Editing a nanobody against a RidA family protein

The target is a RidA family protein from Alphaproteobacteria. Its site is made of loops and nearby helices, and offers a mix of hydrophobic side chains, acidic groups and exposed backbone. The binder is a 114-residue nanobody. Every structure and binding outcome here is a computed prediction, and none has been measured.

Target sequence: MSAHERLRKFETNQWYRGQQALNSQLCMVVKAGDWLAIRGQTGHDLEGEFHGLGDPAEQTEQAIRNLRTLMEEGSARFEDICKVKVWVTDRAYIEAVQRVLAEHLRGIHVVMNTVVINGLARAYMDMEIDVYTVIQRDA

Starting nanobody: QVQLVESGGGLVQAEGSLRLSCLVSGDVGRKYAPGWYRQAPGKQREFVARIGSSGRLLYADSVRGRFTISKDNSKKTLYLQMGSLQPEDTAVYYCRLVTEDSYWGQGTQVTVSS

Predicted complex (target, then binder):
Amino acid sequence: MSAHERLRKFETNQWYRGQQALNSQLCMVVKAGDWLAIRGQTGHDLEGEFHGLGDPAEQTEQAIRNLRTLMEEGSARFEDICKVKVWVTDRAYIEAVQRVLAEHLRGIHVVMNTVVINGLARAYMDMEIDVYTVIQRDA
Amino acid sequence: QVQLVESGGGLVQAEGSLRLSCLVSGDVGRKYAPGWYRQAPGKQREFVARIGSSGRLLYADSVRGRFTISKDNSKKTLYLQMGSLQPEDTAVYYCRLVTEDSYWGQGTQVTVSS
Repeated sequence: MSAHERLRKFETNQWYRGQQALNSQLCMVVKAGDWLAIRGQTGHDLEGEFHGLGDPAEQTEQAIRNLRTLMEEGSARFEDICKVKVWVTDRAYIEAVQRVLAEHLRGIHVVMNTVVINGLARAYMDMEIDVYTVIQRDA
Repeated sequence: QVQLVESGGGLVQAEGSLRLSCLVSGDVGRKYAPGWYRQAPGKQREFVARIGSSGRLLYADSVRGRFTISKDNSKKTLYLQMGSLQPEDTAVYYCRLVTEDSYWGQGTQVTVSS
């Protein structure tokens, strides 16, 4: 195996339009063999525009749209998701986020946890989801 | 300069009602999500109610069915109608506009006596 494949590289000053002093070098996906390490997804679309201000359900829909694209680019099916970590910034957002996830994950039976935290990277973000994905290959 | 000014707080007996107002002044842009938060003594600030940018309403479980959030765009005013108030609702109530910059008011005290 050669080096890991890195998809959708970016620098944070460009992504956040110069609003970060550190200018970290990141990417959306690292493909390490059959494992996809996917950046946590929020209401920001893959061009960086935020959707669903004040609406954790709409942010979750956007996050899932992102995941479907990123997983396709990484040659994974959506059903290859093993675990979902859910972060919300208030307990009141849990039901809205979980209902959207339940509709999209129906039939897959993922492992999931949900955690209430004090905040995410931006004050307007209500939720973030991380997925752990291992590509299932037909032999 | 964006400013948020809350009013309508005060002392009320249990089972009473209050209506909070938040006057929004300045240029807030086209997309924002107005809402209400509260902070009781010794507790963290907590979410109360919000109107999402698509118009969807969201309430904390502790206030669902008792509080109603609304807005009047012509008056640039956000409202919180609070009914069936209990001593546990005692807090400073804050108006908030969620944009990229997020704006907060100075707060208005609500005290519910038993």

Numbering runs sequentially along each chain and follows no antibody scheme. All edits are to the binder, and each variant is compared with the parent, the best design so far.

The first variant carries K31I, and the predicted verdict is a large loss. Binder Lys31, in the loop CDR1, only grazes target Leu53, yet with isoleucine there is no reliable bound pose. A flexible, charged side chain becomes branched and hydrophobic, but so faint a contact does not explain the loss.

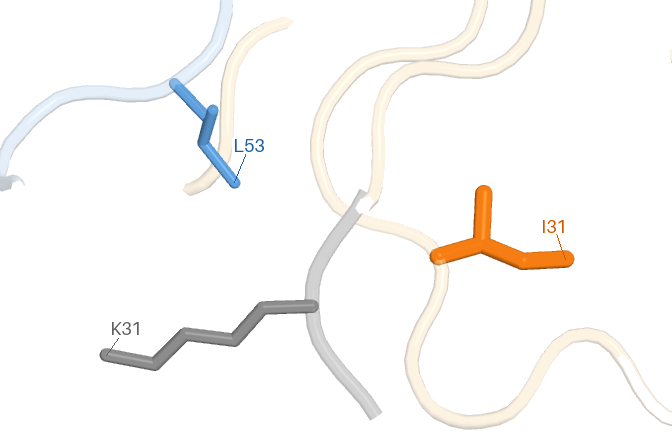
K31I is laid onto the parent's pose, with the old side chain gray, the new one orange and target Leu53 blue. Dashes in these pictures mark polar contacts in a single prediction; only those that persist from model to model count as bonds in the text.

In the prediction, R50D appears to compromise binding severely. Binder Arg50, in CDR2, packs against and hydrogen bonds to target Gly54 and Tyr93, and forms a salt bridge with target Asp126. The variant has no convincing pose. Aspartate is probably too short to reach these partners, and its charge would repel Asp126.

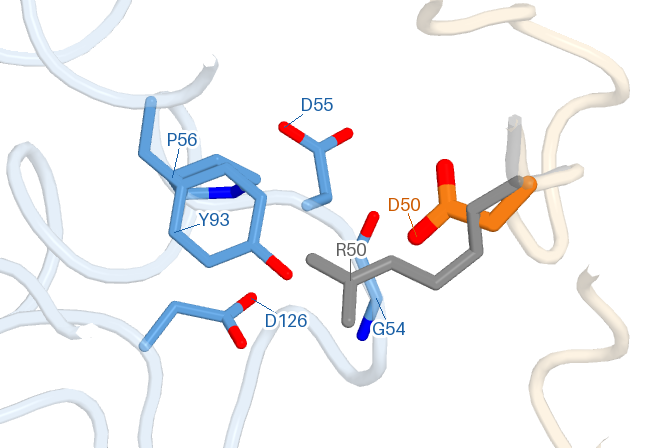
R50D is laid onto the parent's pose among target Gly54, Asp55, Pro56, Tyr93 and Asp126.

R56W is predicted to reduce affinity. Binder Arg56, also in CDR2, rests against target Asp55 and forms salt bridges with it and target Glu58. With tryptophan the binder's placement is uncertain, plausibly because a bulky neutral ring cannot replace that charge pairing.

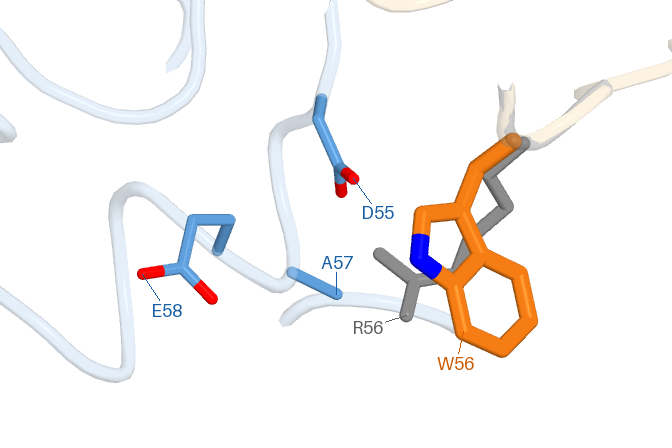
R56W is shown beside target Asp55, Ala57 and Glu58.

Should the binder carry G52A, its affinity is expected to rise, and this variant becomes the parent. In CDR2, glycine only brushes target Leu53 and Gly54, whereas alanine packs against target Gly54 and Asp55, its methyl group probably filling a small gap. Elsewhere, binder Tyr37 gains a hydrogen bond to target Tyr93, while binder Arg50 stops packing against that ring and binder Ser54 loses its hydrogen bond to target Asp55.

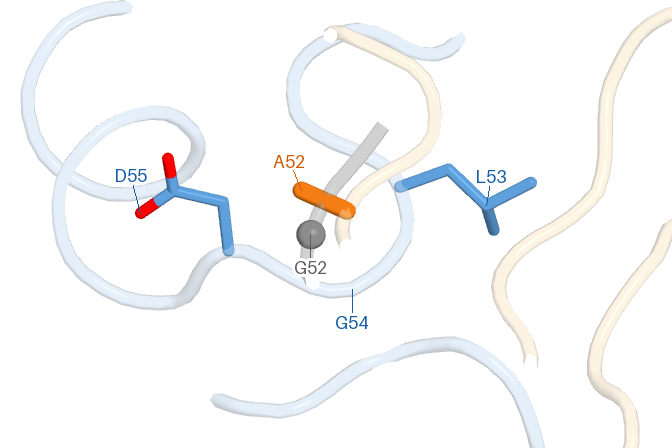
G52A is shown with target Leu53, Gly54 and Asp55.

The S53R variant is dropped, with weaker predicted binding. Both serine and arginine at this CDR2 position lie against target Leu53 and share a backbone-to-backbone hydrogen bond with it. The longer, charged side chain gains no partner, and the unchanged contacts leave the loss unexplained.

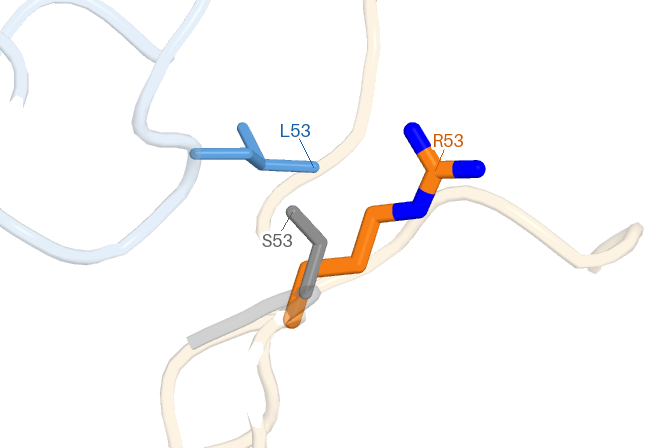
S53R is shown next to target Leu53.

For T99K, the computed verdict is neutral, so the parent stays. Threonine and lysine at this CDR3 position both merely skim target Leu53 and Tyr124, which suggests that the added charge finds nothing to pair with.

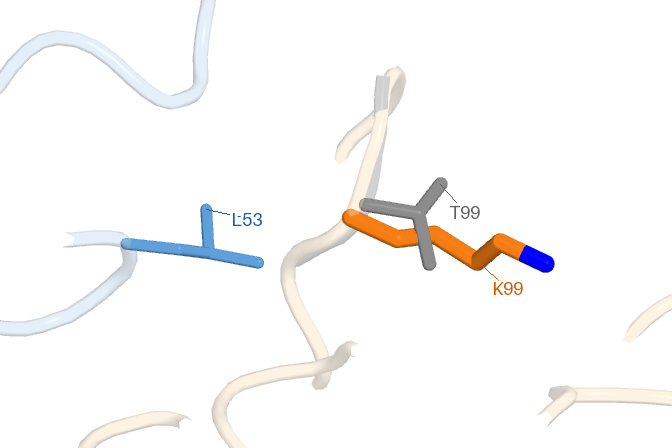
T99K is shown near target Leu53.

As modelled, S102E appears to boost binding, and it is carried forward. Binder Ser102, in CDR3, hardly reaches target Ala123, while the longer glutamate settles against it. The extra reach may account for the gain. The negative charge could also matter, although no salt bridge appears.

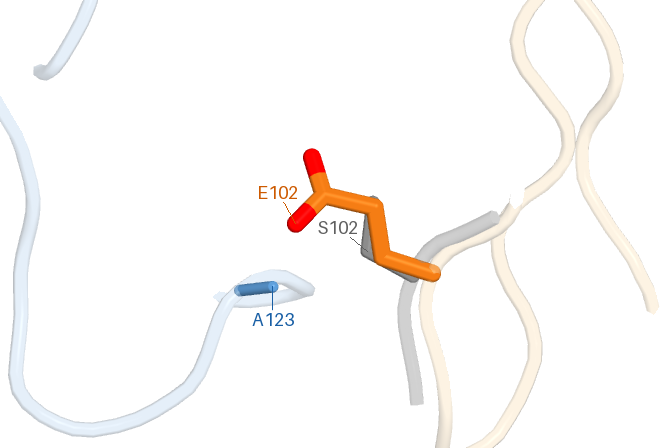
S102E is shown with target Ala123.

Compared with the parent, A33F is predicted to reduce affinity sharply. Binder Ala33, in CDR1, sits against target Leu53, and phenylalanine leaves no trustworthy pose. A hydrophobic ring suits leucine chemically, but there is probably no room for one here.

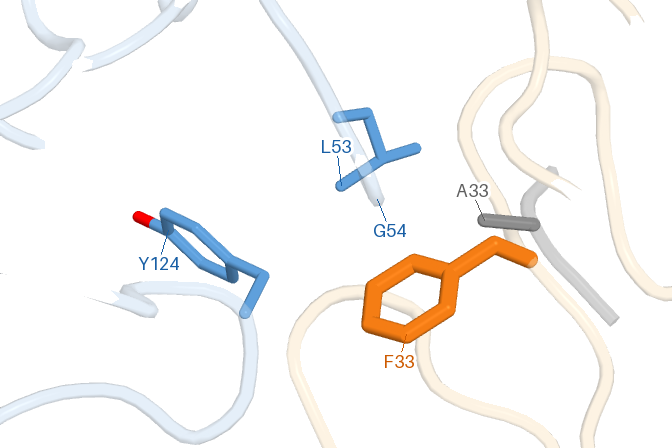
A33F is shown among target Leu53, Gly54 and Tyr124.

With A52K, affinity is expected to fall steeply. Binder Ala52 fits against target Gly54 and Asp55, and the lysine variant cannot be placed reliably. Lysine might seem a good partner for the aspartate, but it likely crowds the target loop, and a matching charge helps only if the side chain fits.

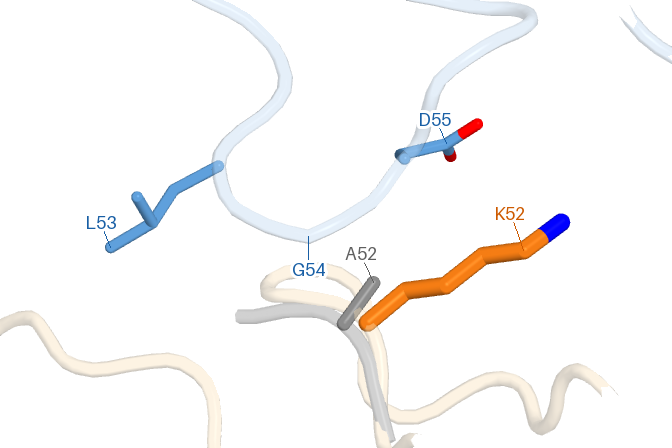
A52K is shown beside target Leu53, Gly54 and Asp55.

The R56K variant is a keeper, predicted to bind better. In the parent, binder Arg56 both packs against target Asp55 and forms a salt bridge with it. Lysine retains only the salt bridge, and binder Val98 loses its packing against target Tyr124, so the contacts do not explain the gain. Read alongside R56W, the result suggests that positive charge matters more here than a broad side chain.

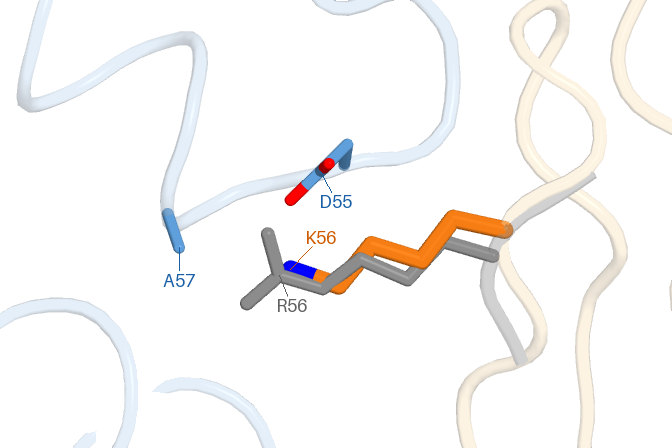
R56K is shown with target Asp55 and Ala57.

For V28T, the predicted verdict is neutral, and the edit is not kept. Neither residue at this CDR1 position holds a lasting contact with the target, so trading a methyl for a hydroxyl presumably matters little to the interface.

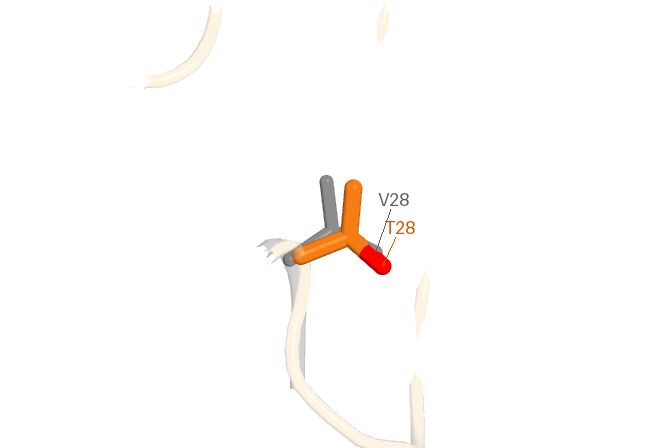
V28T is shown with no target residue close enough to draw.

In the prediction, P34I appears to be neutral, and the parent stands. Neither proline nor isoleucine at this CDR1 position engages the target steadily. Binder Arg50 and Leu58 gain packing against target Tyr93, and binder Val98 against target Tyr124, without any evident benefit.

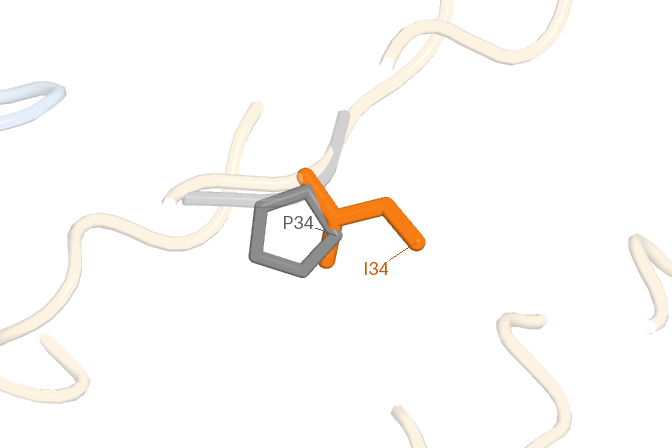
P34I is shown with no target residue within drawing range.

A52F is predicted to reduce affinity greatly. Alanine's fit against target Gly54 and Asp55 gives way to a complex with no dependable pose. Since lysine and phenylalanine differ in chemistry but both fare badly, size is the likely cause: there seems to be space for a methyl and little more.

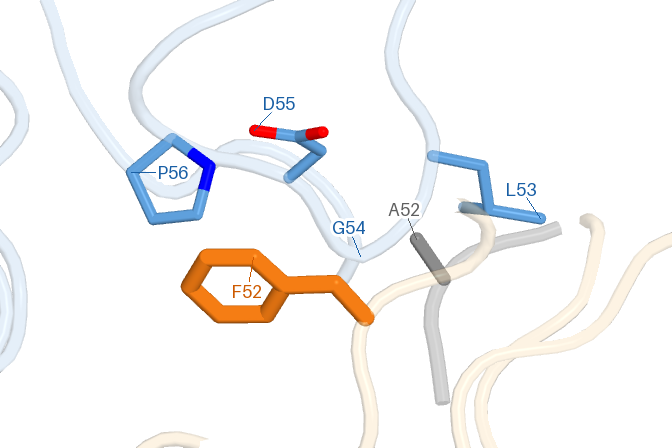
A52F is shown among target Leu53, Gly54, Asp55 and Pro56.

Should the binder carry T99L, its modelled affinity falls. Leucine, like threonine, makes only glancing contact with target Leu53 and Tyr124, and binder Val98 regains its packing against that tyrosine. These contacts do not account for the loss, and length alone is an unlikely cause, since lysine is tolerated.

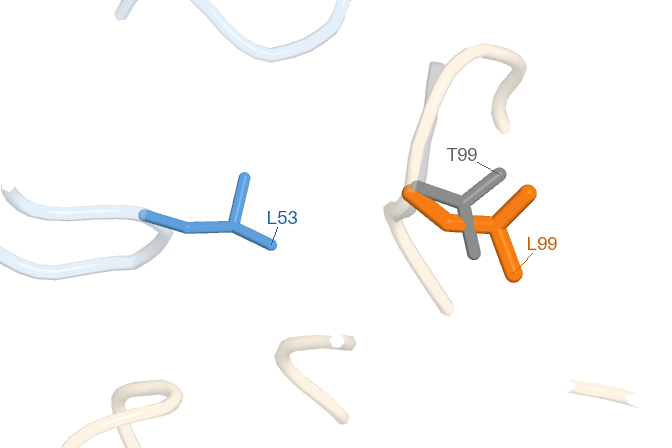
T99L is shown near target Leu53.

The A33P variant is dropped, as it is predicted to bind far worse. Proline keeps alanine's contact with target Leu53 and adds target Gly54. Binder Leu58 gains packing against target Tyr93, and binder Val98 against target Ala123 and Tyr124, but binder Ser53 stops packing against target Leu53. Proline's rigid ring and missing backbone NH may disturb the local fit. More contacts need not mean a better design.

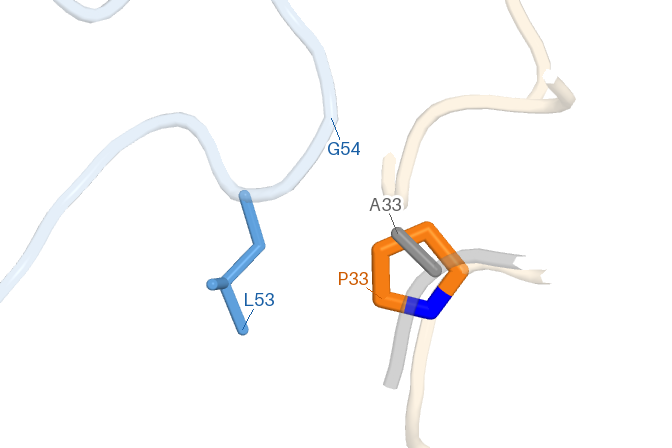
A33P is shown beside target Leu53 and Gly54.

For R96L, the computed verdict is a loss. Binder Arg96, in CDR3, hydrogen bonds to the backbone of target Ala123, whereas leucine has no side-chain donor and finds no stable contact. Binder Arg50 also loses its hydrogen bond to the backbone of target Gly54. Binder Leu58 and Val98 gain packing against target Tyr93 and Tyr124 respectively, apparently too little to compensate.

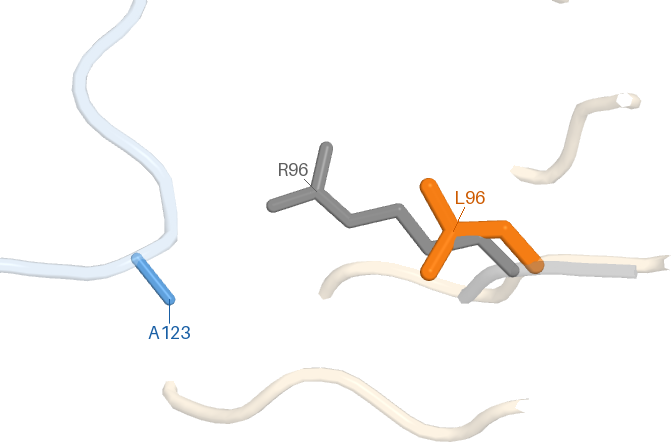
R96L is shown with target Ala123.

As modelled, A33G appears to compromise binding severely. Without the methyl, binder position 33 loses its hold on target Leu53. Binder Ser53 also stops packing there, and binder Arg50 loses its hydrogen bond to target Gly54, although binder Leu58 and Val98 again pick up target Tyr93 and Tyr124. With larger, stiffer and smaller residues all disfavored, alanine seems closely matched to this space.

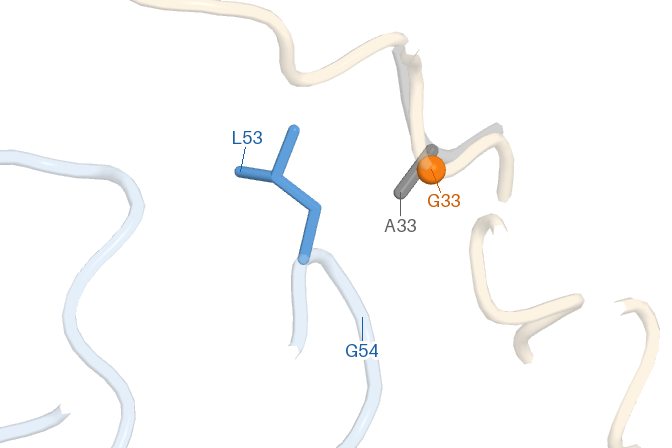
A33G is shown beside target Leu53 and Gly54.

Compared with the parent, E102R is predicted to reduce affinity sharply. Binder Glu102 rests against target Ala123, while arginine makes no persistent contact. Length alone therefore seems insufficient. The order of glutamate, then serine, then arginine suggests a preference for negative charge, though the contacts reveal no charged partner.

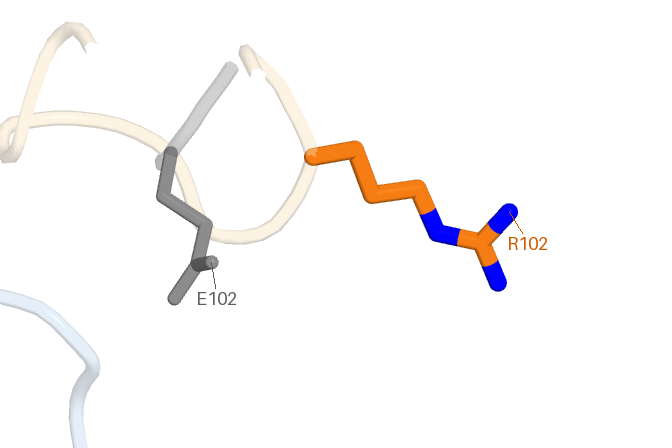
E102R is shown with the parent laid onto the variant's pose and no target residue close enough to draw.

The best design carries G52A, S102E and R56K. It is predicted to bind far better than the starting nanobody, with moderate confidence in the modelled interface.

Final nanobody: QVQLVESGGGLVQAEGSLRLSCLVSGDVGRKYAPGWYRQAPGKQREFVARIASSGKLLYADSVRGRFTISKDNSKKTLYLQMGSLQPEDTAVYYCRLVTEDEYWGQGTQVTVSS

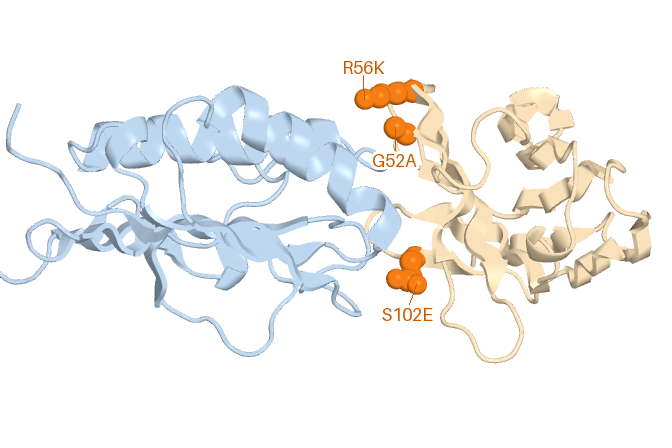
The whole final complex shows the target in pale blue, the binder in pale orange and the side chains changed by G52A, R56K and S102E as orange spheres.

The predictions favor a binder that fits closely around target Leu53, Gly54 and Asp55. Alanine is preferred at binder positions 33 and 52, with Ser53 hydrogen bonding to the target's backbone. Around this center they favor positive side chains: binder Arg50 for target Gly54, Tyr93 and Asp126, binder Lys56 for target Asp55, and binder Arg96 for the backbone of target Ala123. Binder Lys31, which hydrogen bonds to the backbone of target Phe50 in the final model, is also worth keeping, as is binder Glu102 against target Ala123.

The binder's framework contributes too, with Phe47 against target Asp90, Ala92 and Tyr93 and with Tyr37 hydrogen bonding to target Tyr93, although no variant tests either. Binder positions 28 and 34 tolerate the edits tried. The predictions argue against bulk at binder positions 33 and 52, glycine or proline at 33, arginine at 53 or 102, leucine at 99, and trading the positive residues at 31, 50, 56 and 96 for the hydrophobic or acidic ones tried here.